# Reviewing a minibinder interface with a GntR-family regulator

An exposed patch of β-sheet poses an awkward chemical problem: a binder must cover its nonpolar side chains without stranding the polar groups of the surrounding loops away from water. This site, on a GntR-family transcriptional regulator from Eubacteriales, was approached with an 82-residue minibinder that laid two helices across it.

Target sequence: MEYNARYQEIAIDIAHSIVMGEYREGEKIHGRSTLAGRYNVSPETIRRSIAILQTMGVVMVSQGVGITVVSKSMAEKFMRGFDQKAEIQVYFDELKKLMEQRRELDQKIDAHLTKIVNYTDRLASRWMDVAEIEVAKGSSAKGKTLSDLKLREKTGLTVVAVVRGGIEQFSPGAEFILDDGDILLAVGSEQGKEKLQEILR

Starting binder: MSQKEAIKLMLNLVKLTAERIKRKQEKGENLDWDLEMLQFAVEKLELGVENADEKTFQEAVEEVGIDYDKMMKEAKKILREN

Structure prediction before any mutation:
Amino acid sequence: MEYNARYQEIAIDIAHSIVMGEYREGEKIHGRSTLAGRYNVSPETIRRSIAILQTMGVVMVSQGVGITVVSKSMAEKFMRGFDQKAEIQVYFDELKKLMEQRRELDQKIDAHLTKIVNYTDRLASRWMDVAEIEVAKGSSAKGKTLSDLKLREKTGLTVVAVVRGGIEQFSPGAEFILDDGDILLAVGSEQGKEKLQEILR
Amino acid sequence: MSQKEAIKLMLNLVKLTAERIKRKQEKGENLDWDLEMLQFAVEKLELGVENADEKTFQEAVEEVGIDYDKMMKEAKKILREN
Repeated sequence: MEYNARYQEIAIDIAHSIVMGEYREGEKIHGRSTLAGRYNVSPETIRRSIAILQTMGVVMVSQGVGITVVSKSMAEKFMRGFDQKAEIQVYFDELKKLMEQRRELDQKIDAHLTKIVNYTDRLASRWMDVAEIEVAKGSSAKGKTLSDLKLREKTGLTVVAVVRGGIEQFSPGAEFILDDGDILLAVGSEQGKEKLQEILR
Repeated sequence: MSQKEAIKLMLNLVKLTAERIKRKQEKGENLDWDLEMLQFAVEKLELGVENADEKTFQEAVEEVGIDYDKMMKEAKKILREN
């Protein structure tokens, strides 16, 4: 229905009735009022349907008589023209589907490229390596301030943030008191990381 | 941690440390810890600018929501004056 206007559908149906022998050449078919009632449309819609069929040589409109069938073979030709138009619409719909599939594939390709870039970026970005080390339950660090622990002096690491309860606290002050489960974010050498792990155990 | 996340961490470090220094200066409090932290973060960011992918660095600055040049100018002024 979306491919044809209502008046085109009615024209096709009338042409089909002629091809199937419901109306014979020379035979009168119903007037505009009767056809409007039959198809449940306005008389203007019927007028447009009949105009197409008349232009194509399928019917003629006779004064005082109504609509007369002119040629069954022209009704057949009319219907073949619509089959070609419907066929073109099928190709258009297939093209739309293919374009949607291409979009989906493009999204998957972009996602994979992003993962590759992120992995490569981690390999290339060693100049700023941040260690994440947890304060263990029962650690001797519990209840001490960052300044009390003298972590930079002992490890060479700088503690740049502490995560507590999933909340990041950047630039913790000297007076920040450590607790169980705190995660220290520290920058420095791998050797310092090992030392910090021992202190926070 | 990705390079972008590490840069964002350092940007936040400069931002928040500088803010804390300003508050502590008003109260006459000791700044040694904070000045050490600020100096560290400024040095790391300057090395990062030299070594990081420019696109990644600009994305980090945008995500933190700061004016990088203004922030660094203020941070360096704090370090010079203290």

All structures were modelled, and computation rather than experiment decided whether a mutation strengthened binding, weakened it or left it alone. Each mutant was built from, and compared with, the best design so far, called the template. Mutations were always in the binder.

## The edges of the sheet and their loops

The first mutant carried isoleucine in place of Leu16 and lysine in place of Gly48, and gave a predicted gain. On helix 1, isoleucine lay against the target's Phe170, as leucine had. On helix 2, glycine had only grazed the target's Trp127, whereas lysine rested against it and hydrogen-bonded to its backbone. That added contact may have helped, although neither mutation was tested alone. Both were carried forward.

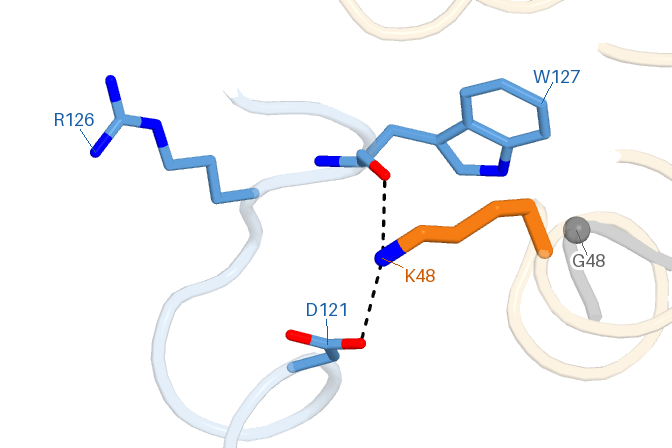
Lysine in place of Gly48 near the target's Asp121, Arg126 and Trp127, with the old binder laid onto the new pose (old side chain gray, new orange, target residues blue). The close-ups each come from a single predicted structure, whose polar contacts are dashed; the text follows the consensus of the predictions, so the two can differ.

Tyrosine in place of Trp33, with glutamine in place of Met37, brought a predicted loss. The tryptophan on helix 2 had covered the target's Leu146, Ser147, Gly173 and Ala174 and hydrogen-bonded to the backbone of Pro172. Tyrosine gave up that bond and the Ser147 contact. Glutamine kept methionine's contact with the target's Thr158 and bonded to the backbone of Val159, but the binder's Phe40 lost touch with the target's Val160. The new polar contact apparently could not repay the reduced packing.

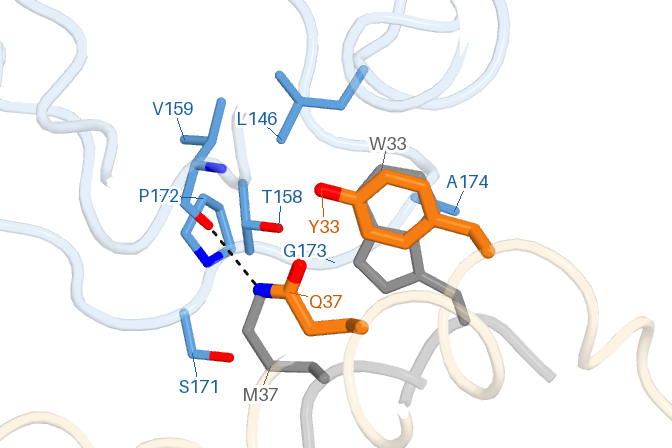
Tyrosine in place of Trp33 and glutamine in place of Met37, beside the target's Leu146, Thr158, Val159 and Ser171 to Ala174.

A large predicted gain came from alanine in place of Ile16 and leucine in place of Lys48. Alanine still reached the target's Phe170, while leucine surrendered lysine's hold on the target's Trp127 and merely brushed Met128. These contacts did not explain the gain. Alanine favors a helix more than isoleucine does, which may have contributed, but the two effects could not be separated. This mutant became the template.

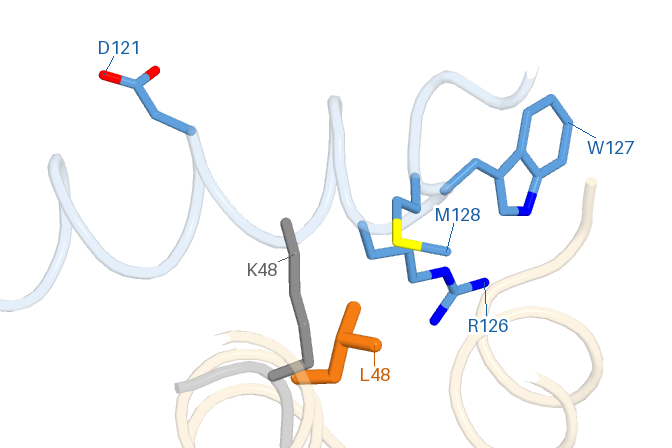
Leucine in place of Lys48, with the target's Asp121, Arg126, Trp127 and Met128.

Aspartate in place of Met1 and tryptophan in place of Glu36 produced a large predicted loss. In the template, Met1 had rested on the target's Val130, and Glu36 on helix 2 had formed a salt bridge with the target's Arg152. The mutant could not be placed reliably, so its contacts were unknown. Either a charge beside valine or a bulky ring replacing the salt bridge could have been responsible.

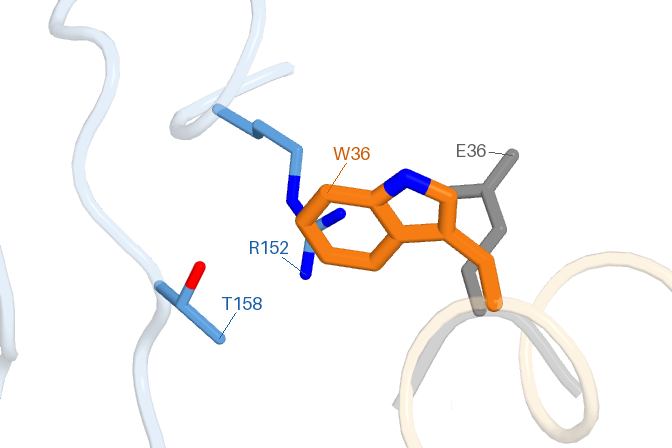
Tryptophan in place of Glu36, laid onto the template's pose near the target's Arg152 and Thr158.

## Helix 1 against the target's Val160, Phe170 and Ser171

With valine in place of Met1 and tyrosine in place of Leu13, the predicted loss was again large. Valine preserved the contact with the target's Val130. Leucine had touched the target's Val160 and Ser171, and tyrosine extended to Thr158 and Phe170 as well. However, the binder shifted, and its Ala6 and Met10 both left the target's Met128. The ring was probably too large to fit without displacing the helix.

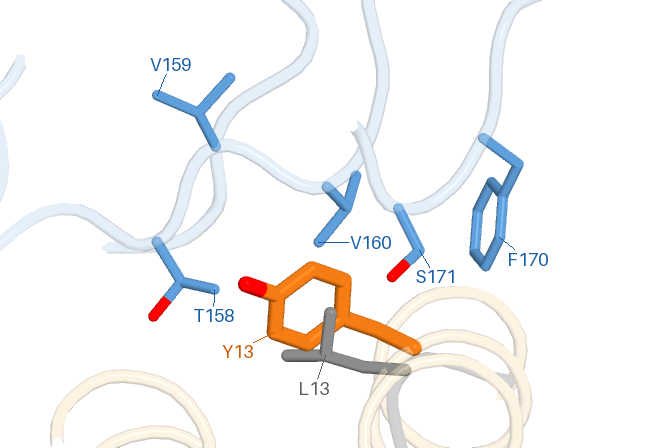
Tyrosine in place of Leu13, among the target's Thr158, Val159, Val160, Phe170 and Ser171.

Leucine in place of Ala6 and lysine in place of Arg20 left predicted binding about level. Leucine met the target's Met128, as alanine had. Arginine had bonded to both the backbone and side chain of the target's Ser171, and lysine retained only the backbone bond. As the pose moved, the target's Met128 exchanged the binder's Met10 for Leu48, and the binder's Leu47 reached the target's Arg122. These trades may have cancelled out, and the template stayed.

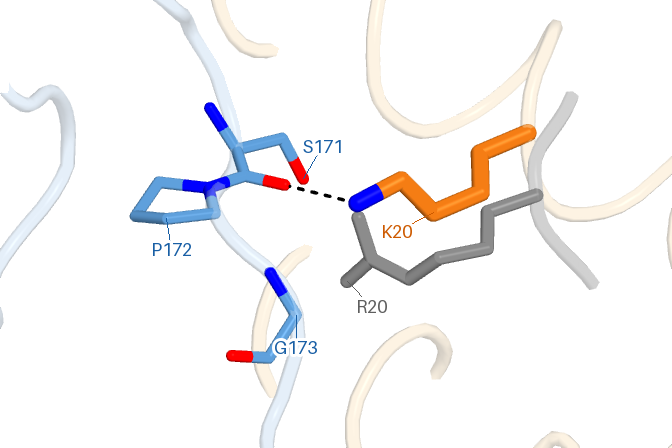
Lysine in place of Arg20, next to the target's Ser171, Pro172 and Gly173.

Asparagine in place of Ser2, together with valine in place of Leu13, yielded a predicted gain. Serine, in the binder's opening loop, had scarcely reached the target's Trp127, and asparagine found no lasting partner. Valine stayed on the target's Val160 and traded Ser171 for Phe170. The binder's Leu9, Met37 and Leu48 also picked up the target's Val130, Val160 and Met128, respectively. A compact nonpolar side chain at position 13 plausibly let both helices settle better. Both mutations entered the template.

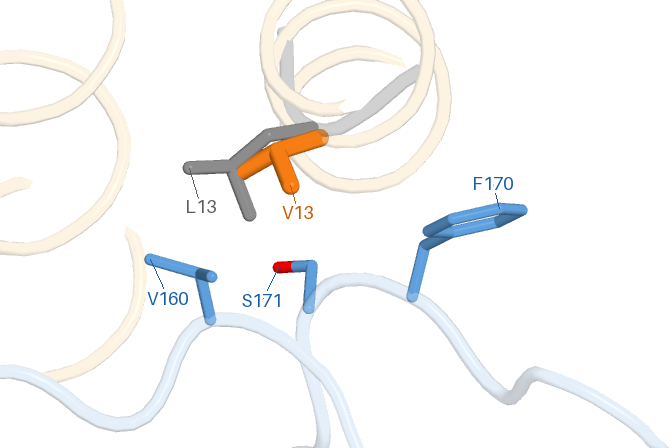
Valine in place of Leu13, facing the target's Val160, Phe170 and Ser171.

## The sheet face and its polar rim

Asparagine in place of Thr17 and tryptophan in place of Phe40 caused a large predicted loss. Threonine on helix 1 had hydrogen-bonded to the target's Ser171, and phenylalanine on helix 2 had sat on the target's Thr158, Val160 and Val187. No dependable arrangement emerged for the mutant. The larger ring may have crowded the sheet, though disturbing the threonine's bond could also have mattered.

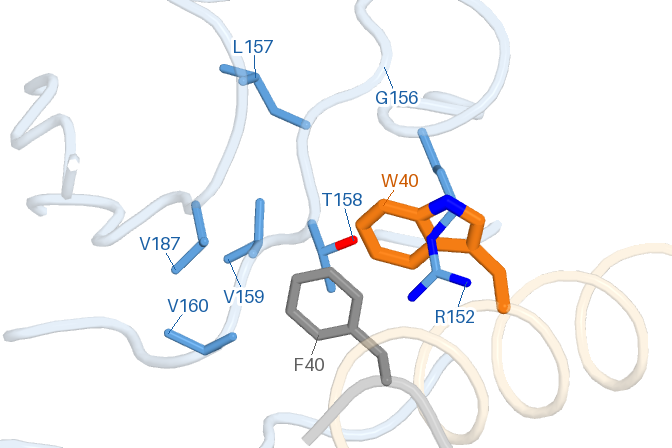
Tryptophan in place of Phe40, laid onto the template's pose by the target's Arg152, Gly156 to Val160 and Val187.

Valine in place of Phe40 and glutamate in place of Leu48 led to a predicted loss. Of phenylalanine's partners on the target, valine reached only Thr158, and glutamate abandoned leucine's contact with the target's Met128. The binder moved, and its Lys44 bonded to the backbone of that methionine. Valine seemed too short to cover the sheet, and a carboxylate was probably a poor substitute for leucine's nonpolar surface.

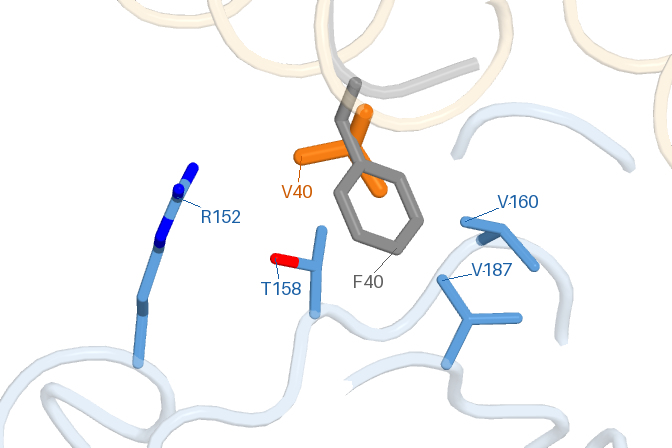
Valine in place of Phe40 near the target's Arg152, Thr158, Val160 and Val187, with the old binder laid onto the new pose.

Predicted binding hardly changed with leucine in place of Gln3 and glutamate in place of Arg20. Glutamine, at the start of helix 1, had lacked a stable partner. Leucine lay against the target's Arg122, Ala124 and Trp127 and made a backbone-to-backbone hydrogen bond with Arg122. Glutamate, meanwhile, lost arginine's bonds to the target's Ser171. A benefit at one end of the helix may have offset a cost at the other, and neither mutation was kept.

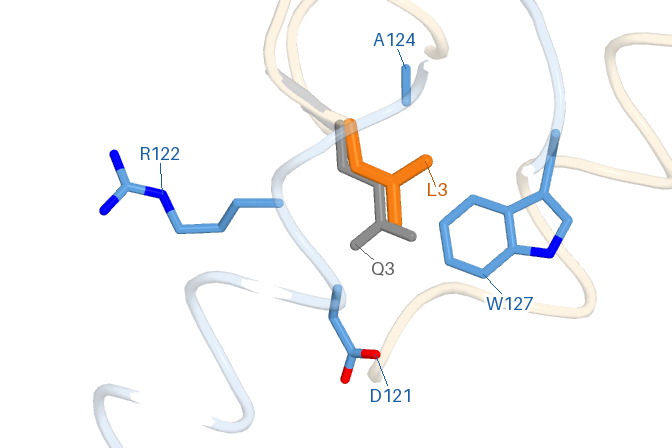
Leucine in place of Gln3 near the target's Asp121, Arg122, Ala124 and Trp127, with the old binder laid onto the new pose.

Glutamate in place of Asn12, paired with tryptophan in place of Phe40, gave a large predicted loss. Asparagine on helix 1 had touched the target's Phe170, and phenylalanine had covered the sheet, but the mutant's placement was too uncertain to read. Tryptophan at position 40 had now fared badly with two different companions, making its bulk the likelier cause.

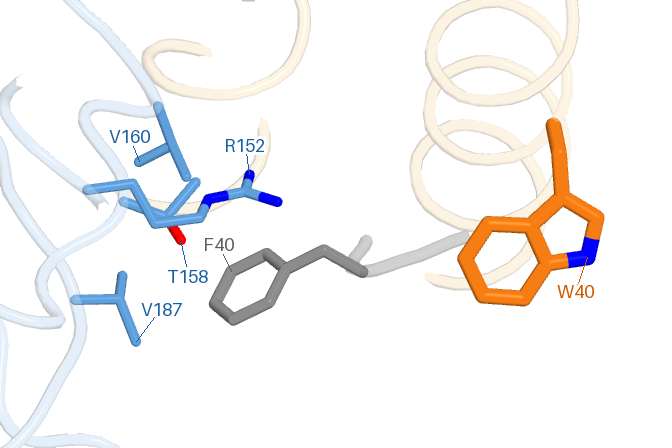
Tryptophan in place of Phe40, laid onto the template's pose over the target's Arg152, Thr158, Val160 and Val187.

A large predicted loss also followed valine in place of Leu9 and leucine in place of Asn51. On helix 1, Leu9 had spanned the target's Val130, Val160 and Phe170, while Asn51 on helix 2 had leaned on the target's Trp127. Modelling gave no trustworthy complex. Valine may have lacked the necessary reach, but its share of the loss remained unknown.

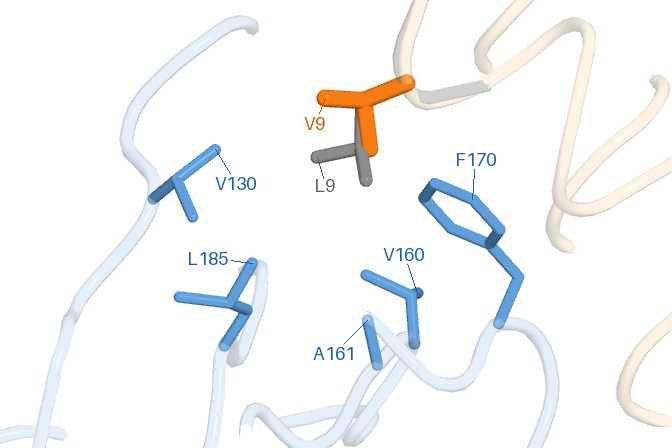
Valine in place of Leu9, laid onto the template's pose among the target's Val130, Val160, Ala161, Phe170 and Leu185.

The mutant with glutamine in place of Glu36 and leucine in place of Phe40 suffered a large predicted loss. The salt bridge to the target's Arg152 vanished, and glutamine formed nothing lasting instead. In the shifted pose, leucine left phenylalanine's site and only skimmed the target's Val117, while the binder's Trp33 lost the target's Ser147. Nonpolar character alone appeared insufficient at position 40.

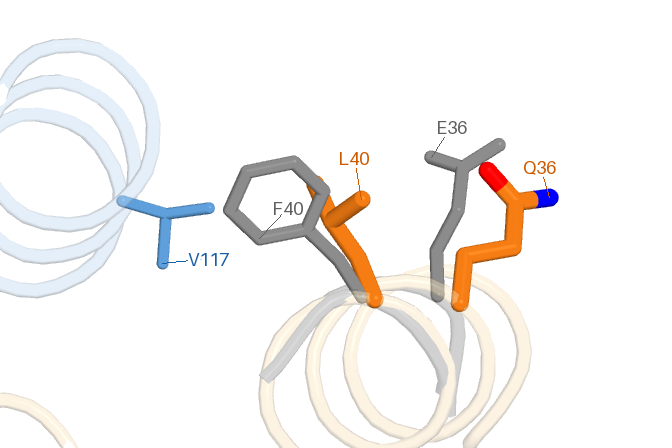
Leucine in place of Phe40 and glutamine in place of Glu36, with the target's Val117 and the old binder laid onto the new pose.

Lysine in place of Leu9 and arginine in place of Val13 resulted in a large predicted loss. Both original side chains had lain on the target's Val160 and Phe170, and the mutant had no credible docked position. Burying two long, charged side chains against that nonpolar surface would probably have cost too much hydration.

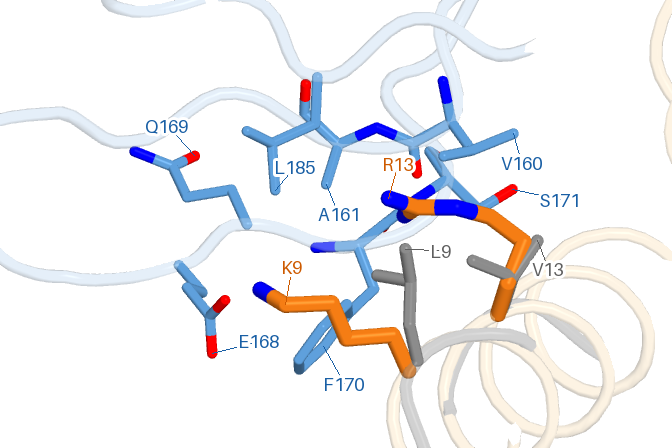
Lysine in place of Leu9 and arginine in place of Val13, laid onto the template's pose near the target's Val160, Glu168, Phe170 and Leu185.

Asparagine in place of Arg20 and tyrosine in place of Glu36 made no appreciable predicted difference. Of arginine's contacts with the target's Ser171, asparagine kept the backbone bond. Tyrosine lost the salt bridge but still lay against the target's Arg152. Aromatic rings can pair favorably with arginine, which may have compensated. The template was retained.

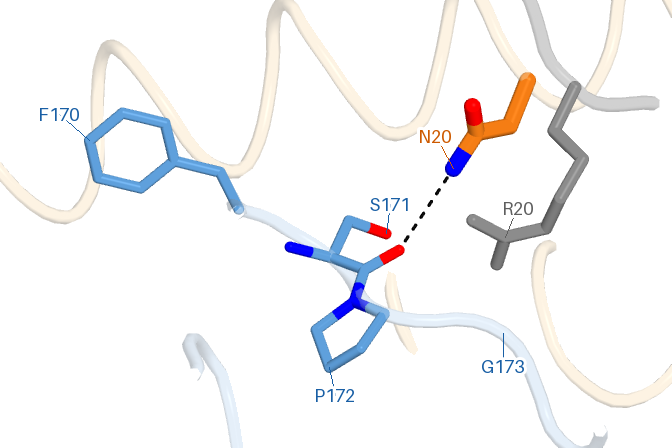
Asparagine in place of Arg20, beside the target's Phe170, Ser171, Pro172 and Gly173.

## The interface as a whole

The best design was the seventh mutant, a large predicted gain over the start. It carried asparagine in place of Ser2, valine in place of Leu13, alanine in place of Leu16 and leucine in place of Gly48.

Final binder: MNQKEAIKLMLNVVKATAERIKRKQEKGENLDWDLEMLQFAVEKLELLVENADEKTFQEAVEEVGIDYDKMMKEAKKILREN

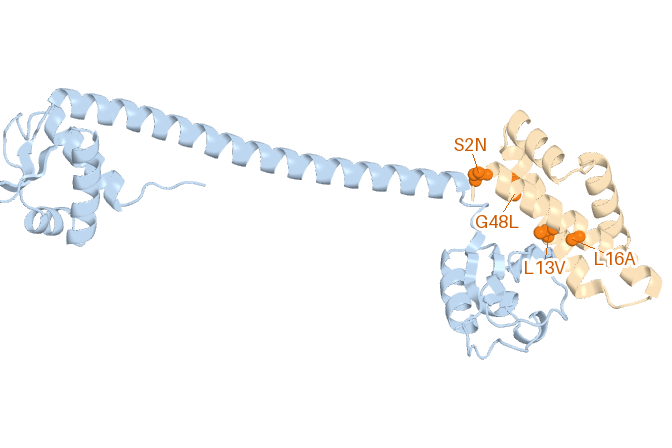
The whole final complex, with the target pale blue, the binder pale orange and side chains that differ from the start as orange spheres.

Because mutations came in pairs, preferences at single positions remained inferences. The predictions favored a closely fitted nonpolar core around the target's Val160 and Phe170: leucine at binder position 9, compact valine at 13, small alanine at 16 and phenylalanine at 40. Alongside it, they favored tryptophan at 33 for its packing and backbone bond, methionine at 37 and leucine at 48.

The rim appeared more forgiving, tolerating several polar side chains at binder position 20 and either glutamate or tyrosine at 36, opposite the target's Arg152. The predictions argued against charge at 9 or 13, shortening at 9, a bulky ring at 13, and either enlarging or shrinking the binder's Phe40.